# Mutating a minibinder against a Knr4/Smi1-like protein

The target is a Knr4/Smi1-like domain-containing protein from Emiliania huxleyi.

Target sequence: MLDVVREVCATLQALPSVECVELEERPKCSAASIAEWERQHSPLRLPNDYKARRLAPRAFLLSSDGLLLRWSVLHCRQRLPIGHMHLARLADLRPVPDSAFLTATGERRPELPSEAQLRAVELDASTSSGRVCLLYAGGEGRAQVWFQDASCSWSFIASSFVDYFRLMVLHRGLPRWQYQYTDAGLDSVAKAWWRAFAADRCGSDTENRAQQVEYDGEGRIRELAPGKRAARAV

Starting binder sequence: MKKKLNKKEFKKVSNSFTDLMEEAEKMWKNGEISKKEAKSIGESAKKELMKKYDSPQLEVLLRHQIDEAFN

Predicted complex (target, then binder):
């Protein structure tokens, strides 16, 4: 049985420049605790793949209640913190207020789905640079993963929790890596770290990334055909 | 032509570069050389290391180290 998080730790520790990899010990995420969360936040349901917590039949994605993995590199004979992979504990999976979906003038942000009712839950709000959310458009048990950046704009990252988890691992939790999926893109500092630690995993010409989406005339999300969007990393 | 670095070699190169940077900083603070001259010592050493080693991680970390010390 594969433990994806433990493999991630081992892979990072094998990198020549990596000095320390720290995985926070957390209790297991039980079915009972998930059920209690769903009772407290009814009618919202956590996504089925979040609850299953598996990458494959013989590979656990995440057994713990949330995730906090940090890694550092050797710098001036000391540890320099670089990487941060975080998923909120169940207790911190909090609803996002409706105002988060509105512009300053009170209108629905145009980048968001046009569904009559949107709901979101914070999956990762560990930094001031933005928050990663489960976004429910039209259904309580179907969520995509979206990112609200520091300018309050929303960007789609992944069609599912498992796909988001794969992206987080692929990008090694590098600083502000979610910005690759925004119109703004990575800042120059984040891009330098990305080029050093993740670019060979993602390729310089293309992004190994979440499926991009397109909205139909009813505001439902559709899978984009290849070639309809520009790569964010070059 | 360029060589890859394993963990032991990375640490050795990183520590040697730090020794050089500490000496350059000491000479600057003692008035023996200017800040610009001390930075140039680090930049030149980085340039030579990047000719020898195929390590994007080394490049970004040495760049960061020079910038932190002198910028």

Every structure and outcome here is a computed prediction, and none has been checked by experiment.

## Aspartate 19 to arginine and glutamine 65 to valine

The first candidate mutates the binder's aspartate 19 to arginine and glutamine 65 to valine, and it scores far below the parent, which is the best design so far and here the starting one.

In the parent, Asp19 on helix 1 forms a salt bridge with the target's Arg77, while Gln65 on helix 3 lies against the target's His75 and Cys76. The candidate has no reliable bound pose. Arginine would put one positive charge beside another, and valine may be too short to replace glutamine. Either could be responsible, and both are dropped.

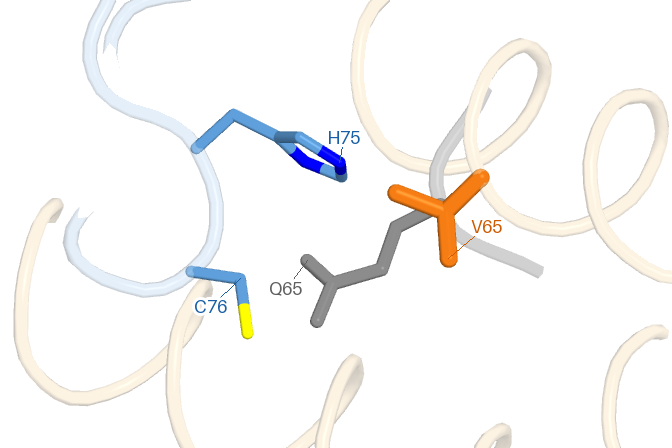
Glutamine 65 to valine near His75 and Cys76, with the old side chain in gray, the new one in orange and the target's residues in blue. Dashes in these pictures mark polar contacts in a single prediction; the text follows the consensus of the predictions, so the two can differ.

## Proline 56 to isoleucine and leucine 61 to phenylalanine

Changing proline 56 to isoleucine and leucine 61 to phenylalanine is predicted to diminish binding sharply.

Both sit on helix 3, where Pro56 rests on the target's Ala196 and Leu61 meets its Val73 and Trp193. The model cannot place the mutant with confidence. Although the new side chains suit a nonpolar surface chemically, both are bulkier, so one or both may spoil a close fit. The parent stays.

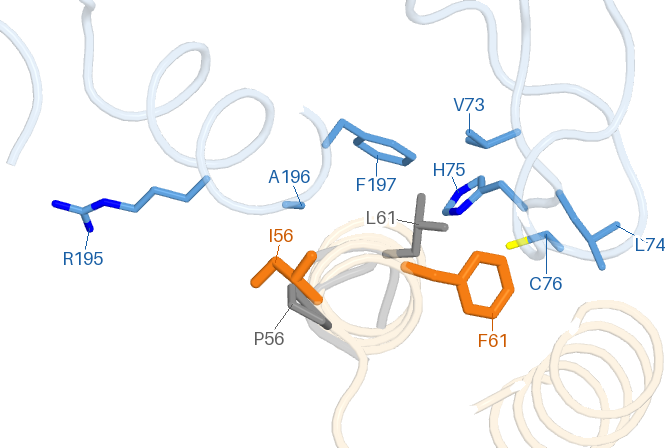
Proline 56 to isoleucine and leucine 61 to phenylalanine, overlaid on the parent's pose near the target's Val73 to Cys76 and Arg195 to Phe197.

## Phenylalanine 10 to leucine

With phenylalanine 10 mutated to leucine, the candidate comes out far behind in the prediction.

Phe10, on helix 1, leans on Pro16 and Ser17 in a target loop, and with leucine no dependable pose emerges. Because this is a single mutation, the loss belongs to position 10. Aromatic rings stack well against proline, and the likely lesson is that a branched hydrophobic side chain cannot replace that flat face. Phe10 is retained.

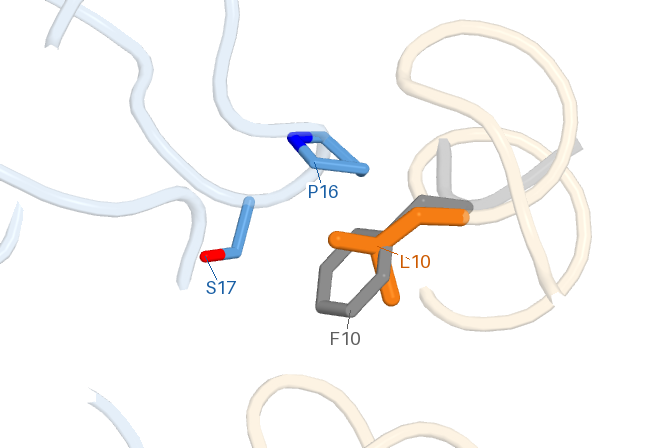
Phenylalanine 10 to leucine, overlaid on the parent's pose beside the target's Pro16 and Ser17.

## Valine 60 to aspartate and glutamine 65 to leucine

The candidate carrying valine 60 to aspartate and glutamine 65 to leucine is greatly inferior by the score.

Val60, on helix 3, nestles against Ala192, Trp193 and Ala196 of a target helix. Aspartate there would have to shed water with no charged partner in that patch, which is usually costly. Leucine at 65 also removes the amide beside the target's His75 and Cys76. The pose is uncertain and the two effects cannot be separated, so neither mutation is kept.

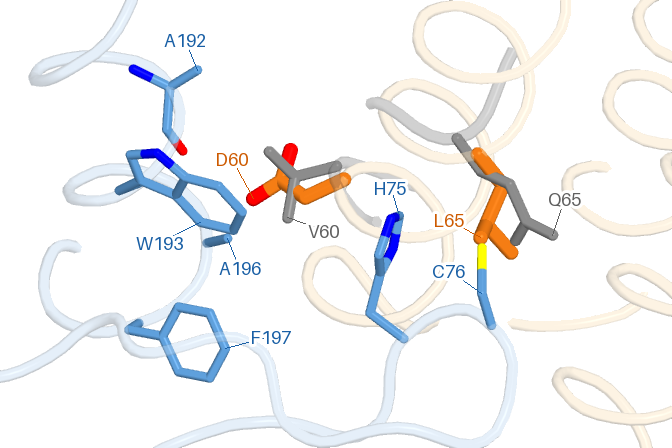
Valine 60 to aspartate and glutamine 65 to leucine, overlaid on the parent's pose with the target's His75, Cys76, Ala192, Trp193, Ala196 and Phe197.

## Asparagine 6 to leucine and histidine 64 to arginine

Together, asparagine 6 to leucine and histidine 64 to arginine score far below the parent.

Asn6 lies in a binder loop and only grazes the target's Pro16, whereas His64 on helix 3 sits against the target's His75. No trustworthy pose is found. Arginine's broad tip may fit poorly, or the loss of asparagine may unsettle the start of helix 1, since this residue often caps helices. The parent is unchanged.

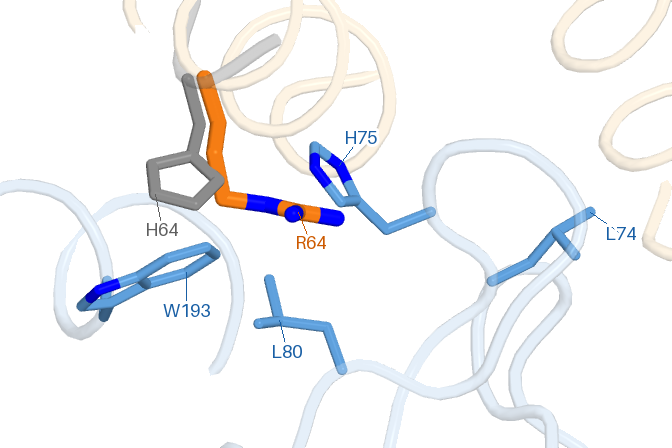
Histidine 64 to arginine, overlaid on the parent's pose near the target's Leu74, His75, Leu80 and Trp193.

## Serine 14 to threonine and asparagine 15 to serine

Mutating serine 14 to threonine and asparagine 15 to serine on helix 1 puts the candidate far behind in the prediction.

Ser14 lies against the target's Leu74, which Thr14 only brushes. Asn15 lightly touches the target's Leu74 and Arg77, and Ser15 keeps only the touch on Arg77. Elsewhere, the binder's Gln57 gains contact with the target's Ser17. Threonine's extra methyl may shift the helix, but these modest changes do not fully explain so large a drop. Both mutations are discarded.

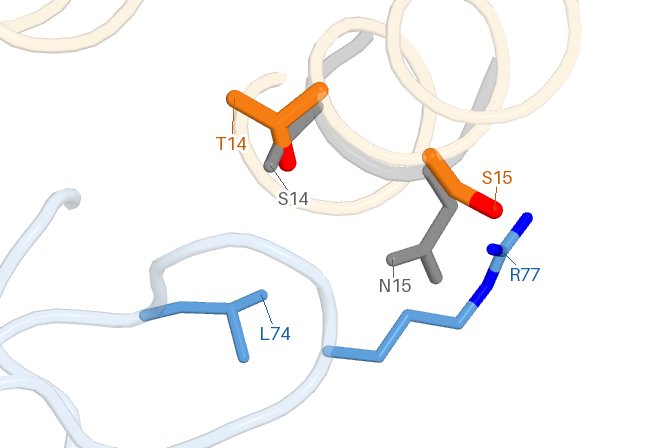
Serine 14 to threonine and asparagine 15 to serine beside the target's Leu74 and Arg77.

## Glutamate 68 to isoleucine

Glutamate 68 to isoleucine scores about level with the parent.

Glu68, on helix 3, hydrogen-bonds to the target's His75. Isoleucine cannot make that bond and hardly reaches the histidine, although the binder's Leu61 now contacts it. Either the bond is worth little or the new packing offsets its loss. With no gain, Glu68 stays.

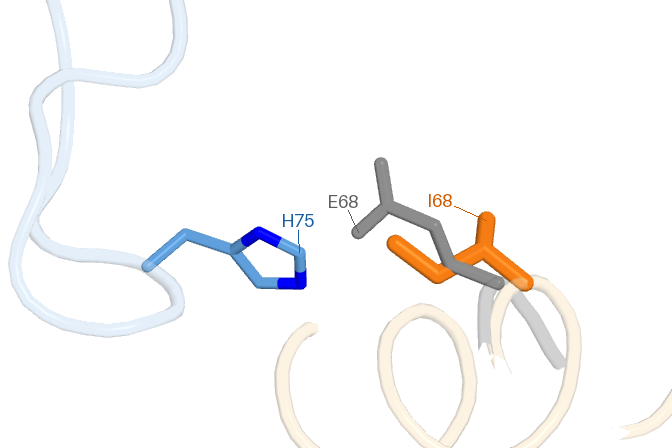
Glutamate 68 to isoleucine near the target's His75.

## Glutamate 68 to histidine

When glutamate 68 becomes histidine, predicted binding is essentially unchanged.

His68 makes no lasting contact with the target. Instead, the binder's His64 switches from packing against the target's His75 to hydrogen-bonding with it. Two quite different replacements are tolerated at 68, perhaps because nearby residues can engage His75. The parent carries on.

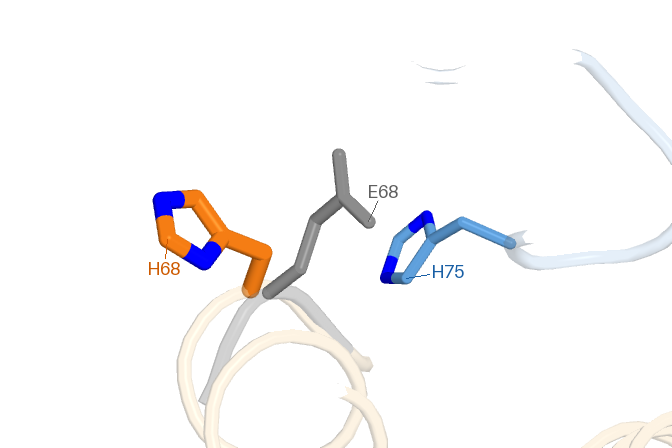
Glutamate 68 to histidine, shown with the target's His75.

## Threonine 18 to tyrosine

Threonine 18 to tyrosine yields a candidate that is far inferior by the score.

Thr18, on helix 1, rests on the target's Arg77, whereas tyrosine reaches to His75 and Cys76. The binder's Gln57 and His64 gain contacts with the target's Ser17 and Leu80, respectively. However, the binder's Glu22 loses its salt bridge to Arg77, Phe10 leaves Pro16, and Leu61 leaves Trp193. The large ring appears to shift the whole binder, trading valuable contacts for less useful ones. Thr18 remains.

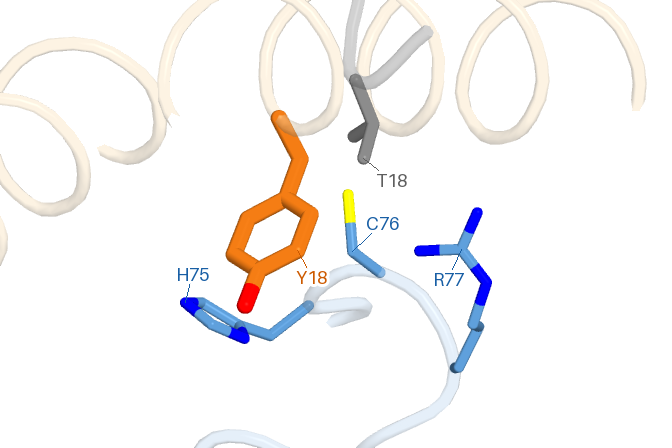
Threonine 18 to tyrosine beside the target's His75, Cys76 and Arg77.

## Asparagine 15 to histidine

The mutation of asparagine 15 to histidine comes out roughly even in the prediction.

Where asparagine skims the target's Leu74 and Arg77, histidine settles against Arg77. The position evidently has room for a small polar ring, but the firmer contact brings no clear benefit, so Asn15 is kept.

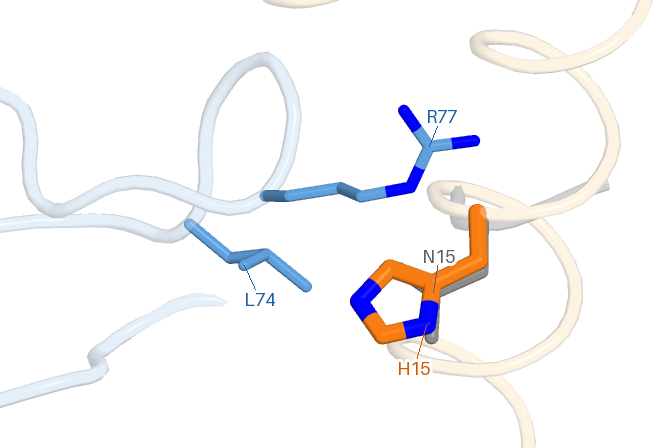
Asparagine 15 to histidine near the target's Leu74 and Arg77.

## Phenylalanine 10 to glycine and glutamate 22 to glutamine

Phenylalanine 10 to glycine, paired with glutamate 22 to glutamine, is predicted to diminish binding greatly.

Glycine removes the ring that covers the target's Pro16 and Ser17, and it tends to destabilize helices. Glutamine removes the charge that Glu22, further along helix 1, uses to pair with the target's Arg77. No convincing pose results. Given the leucine result, position 10 could account for this alone, leaving the value of Glu22 unresolved. The parent stands.

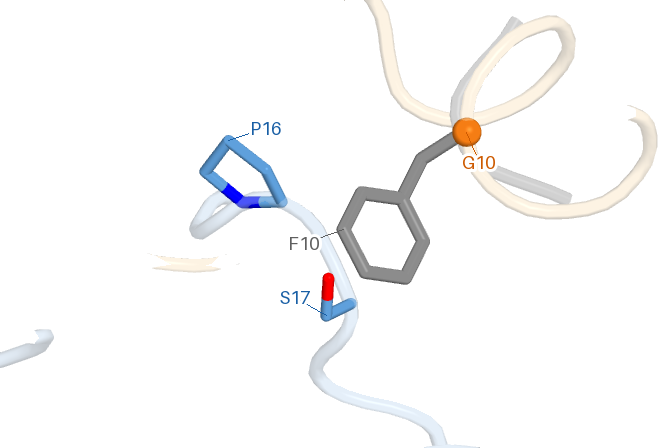
Phenylalanine 10 to glycine beside the target's Pro16 and Ser17.

## Phenylalanine 10 to tyrosine and histidine 64 to lysine

With phenylalanine 10 changed to tyrosine and histidine 64 to lysine, the candidate scores above the parent.

Tyr10 preserves the aromatic contact with the target's Pro16 and Ser17 and adds a hydroxyl. Lys64 keeps the contact with the target's His75 and extends to Leu80 and Trp193, while the binder's Leu61 also picks up His75. Lysine's slender chain can lie along nonpolar groups and leave its charge in water. Charge alone is an unlikely explanation, since the candidate containing Arg64 fares poorly, albeit with a second mutation. Neither Tyr10 nor Lys64 is tested alone, so the gain belongs to the pair, and both enter the new parent.

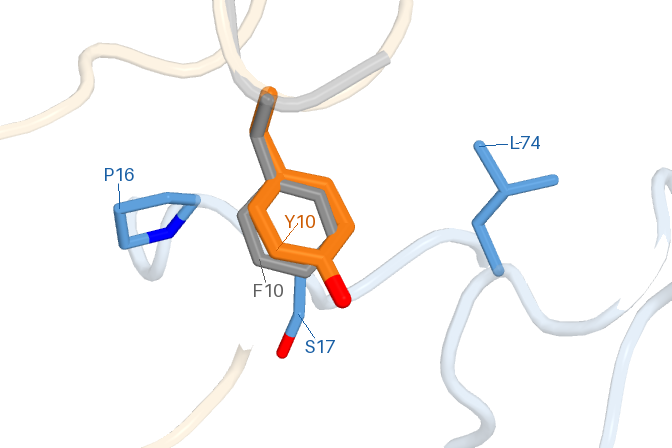
Phenylalanine 10 to tyrosine with the target's Pro16, Ser17 and Leu74.

## Asparagine 15 to phenylalanine

Asparagine 15 to phenylalanine comes out far behind the new parent in the prediction.

Asn15 has only glancing contact with the target's Leu74 and Arg77, yet replacing it leaves the pose unresolved, so those contacts explain little. Histidine is tolerated here in the earlier parent, which suggests that phenylalanine's greater size or lack of polarity is the difficulty. Asn15 stays.

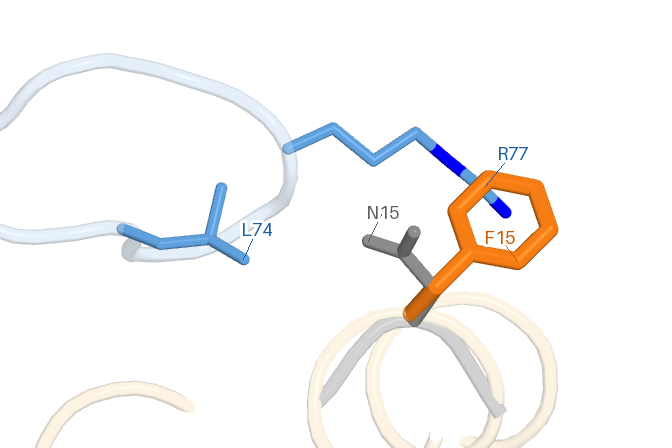
Asparagine 15 to phenylalanine, overlaid on the parent's pose near the target's Leu74 and Arg77.

## Tyrosine 10 to histidine and glutamine 65 to arginine

The candidate combining tyrosine 10 to histidine with glutamine 65 to arginine scores far below the parent.

Histidine offers the target's Pro16 and Ser17 a smaller, more polar ring, and arginine brings bulk and charge to the spot beside its His75 and Cys76. The model finds no secure placement. The result fits a preference for a six-membered aromatic ring at 10, though Arg65 may contribute. Neither mutation is carried forward.

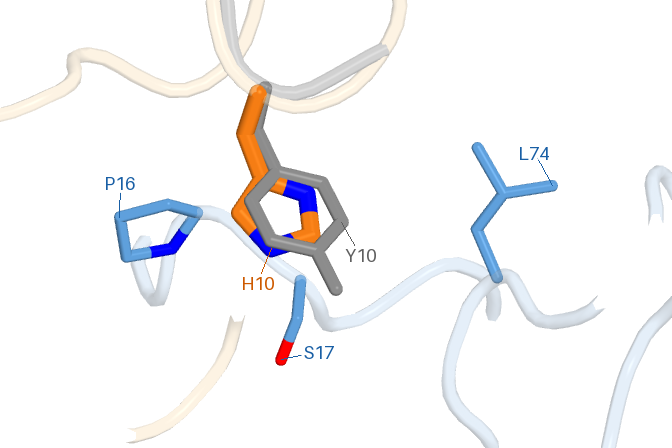
Tyrosine 10 to histidine, overlaid on the parent's pose with the target's Pro16, Ser17 and Leu74.

## Glutamine 57 to glutamate

Glutamine 57 to glutamate is predicted to boost binding.

In the parent, Gln57 on helix 3 contacts only the target's Phe197. Glu57 keeps that contact, adds Pro16 and Ala196, and hydrogen-bonds to both the side chain and backbone of Ser17. The binder's Leu61 loses its contact with the target's His75. A carboxylate is a good acceptor for a serine hydroxyl and a backbone NH, which probably explains the gain from so small a change in shape. Glu57 is kept.

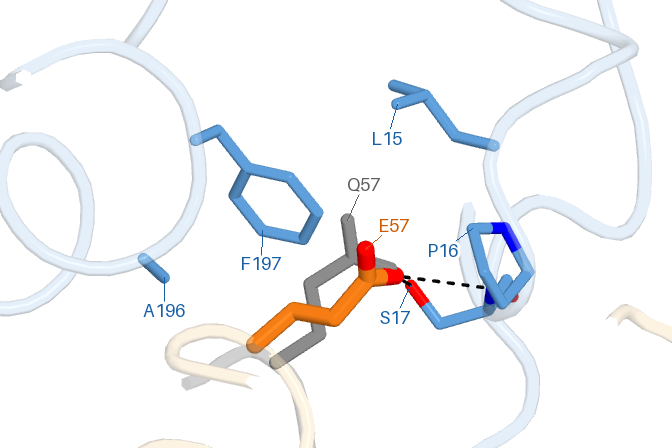
Glutamine 57 to glutamate among the target's Leu15, Pro16, Ser17, Ala196 and Phe197.

## The resulting design

The best design overall carries phenylalanine 10 to tyrosine, glutamine 57 to glutamate and histidine 64 to lysine.

Final binder sequence: MKKKLNKKEYKKVSNSFTDLMEEAEKMWKNGEISKKEAKSIGESAKKELMKKYDSPELEVLLRKQIDEAFN

It is far superior to the starting design by the score, and its interface is modelled with confidence. In this complex, Tyr10 also touches the target's Leu74 and hydrogen-bonds to its backbone.

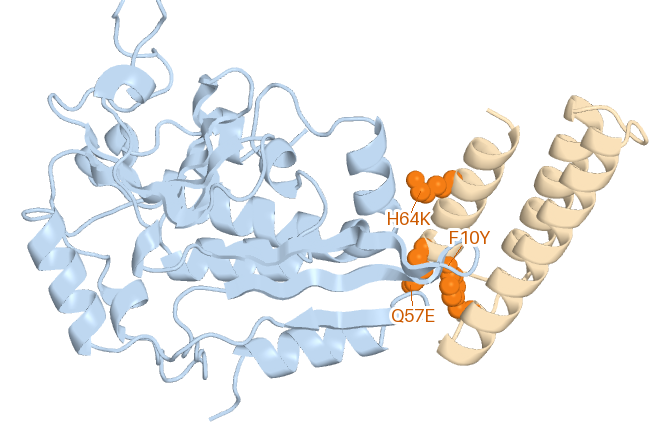
The whole final complex, with the target in pale blue, the binder in pale orange and the side chains that differ from the start as orange spheres.

## What this target wants from a binder

At the target's Pro16 and Ser17, the predictions favor phenylalanine or tyrosine at binder position 10 and glutamate at 57, the two preferences best supported by single mutations. The binder's Lys7 hydrogen-bonds to the backbone of the target's Gln13, Leu15 and Val18, and Lys11 rests on Leu74, though neither lysine is varied.

Across the target's Val73, Ala192, Trp193 and Ala196, the favored designs keep the compact nonpolar Pro56, Val60 and Leu61. Around the target's His75 they use Lys64 and Gln65, while position 68 is forgiving. The target's Arg77 is met by the small Thr18 and the acidic Asp19 and Glu22.

The predictions argue most directly against leucine at 10, tyrosine at 18 and phenylalanine at 15. With less certainty, because the mutations come in pairs, they also discourage removing the acids facing Arg77, placing charge at 60, enlarging 56 or 61, replacing Ser14 or Gln65, and using arginine at 64.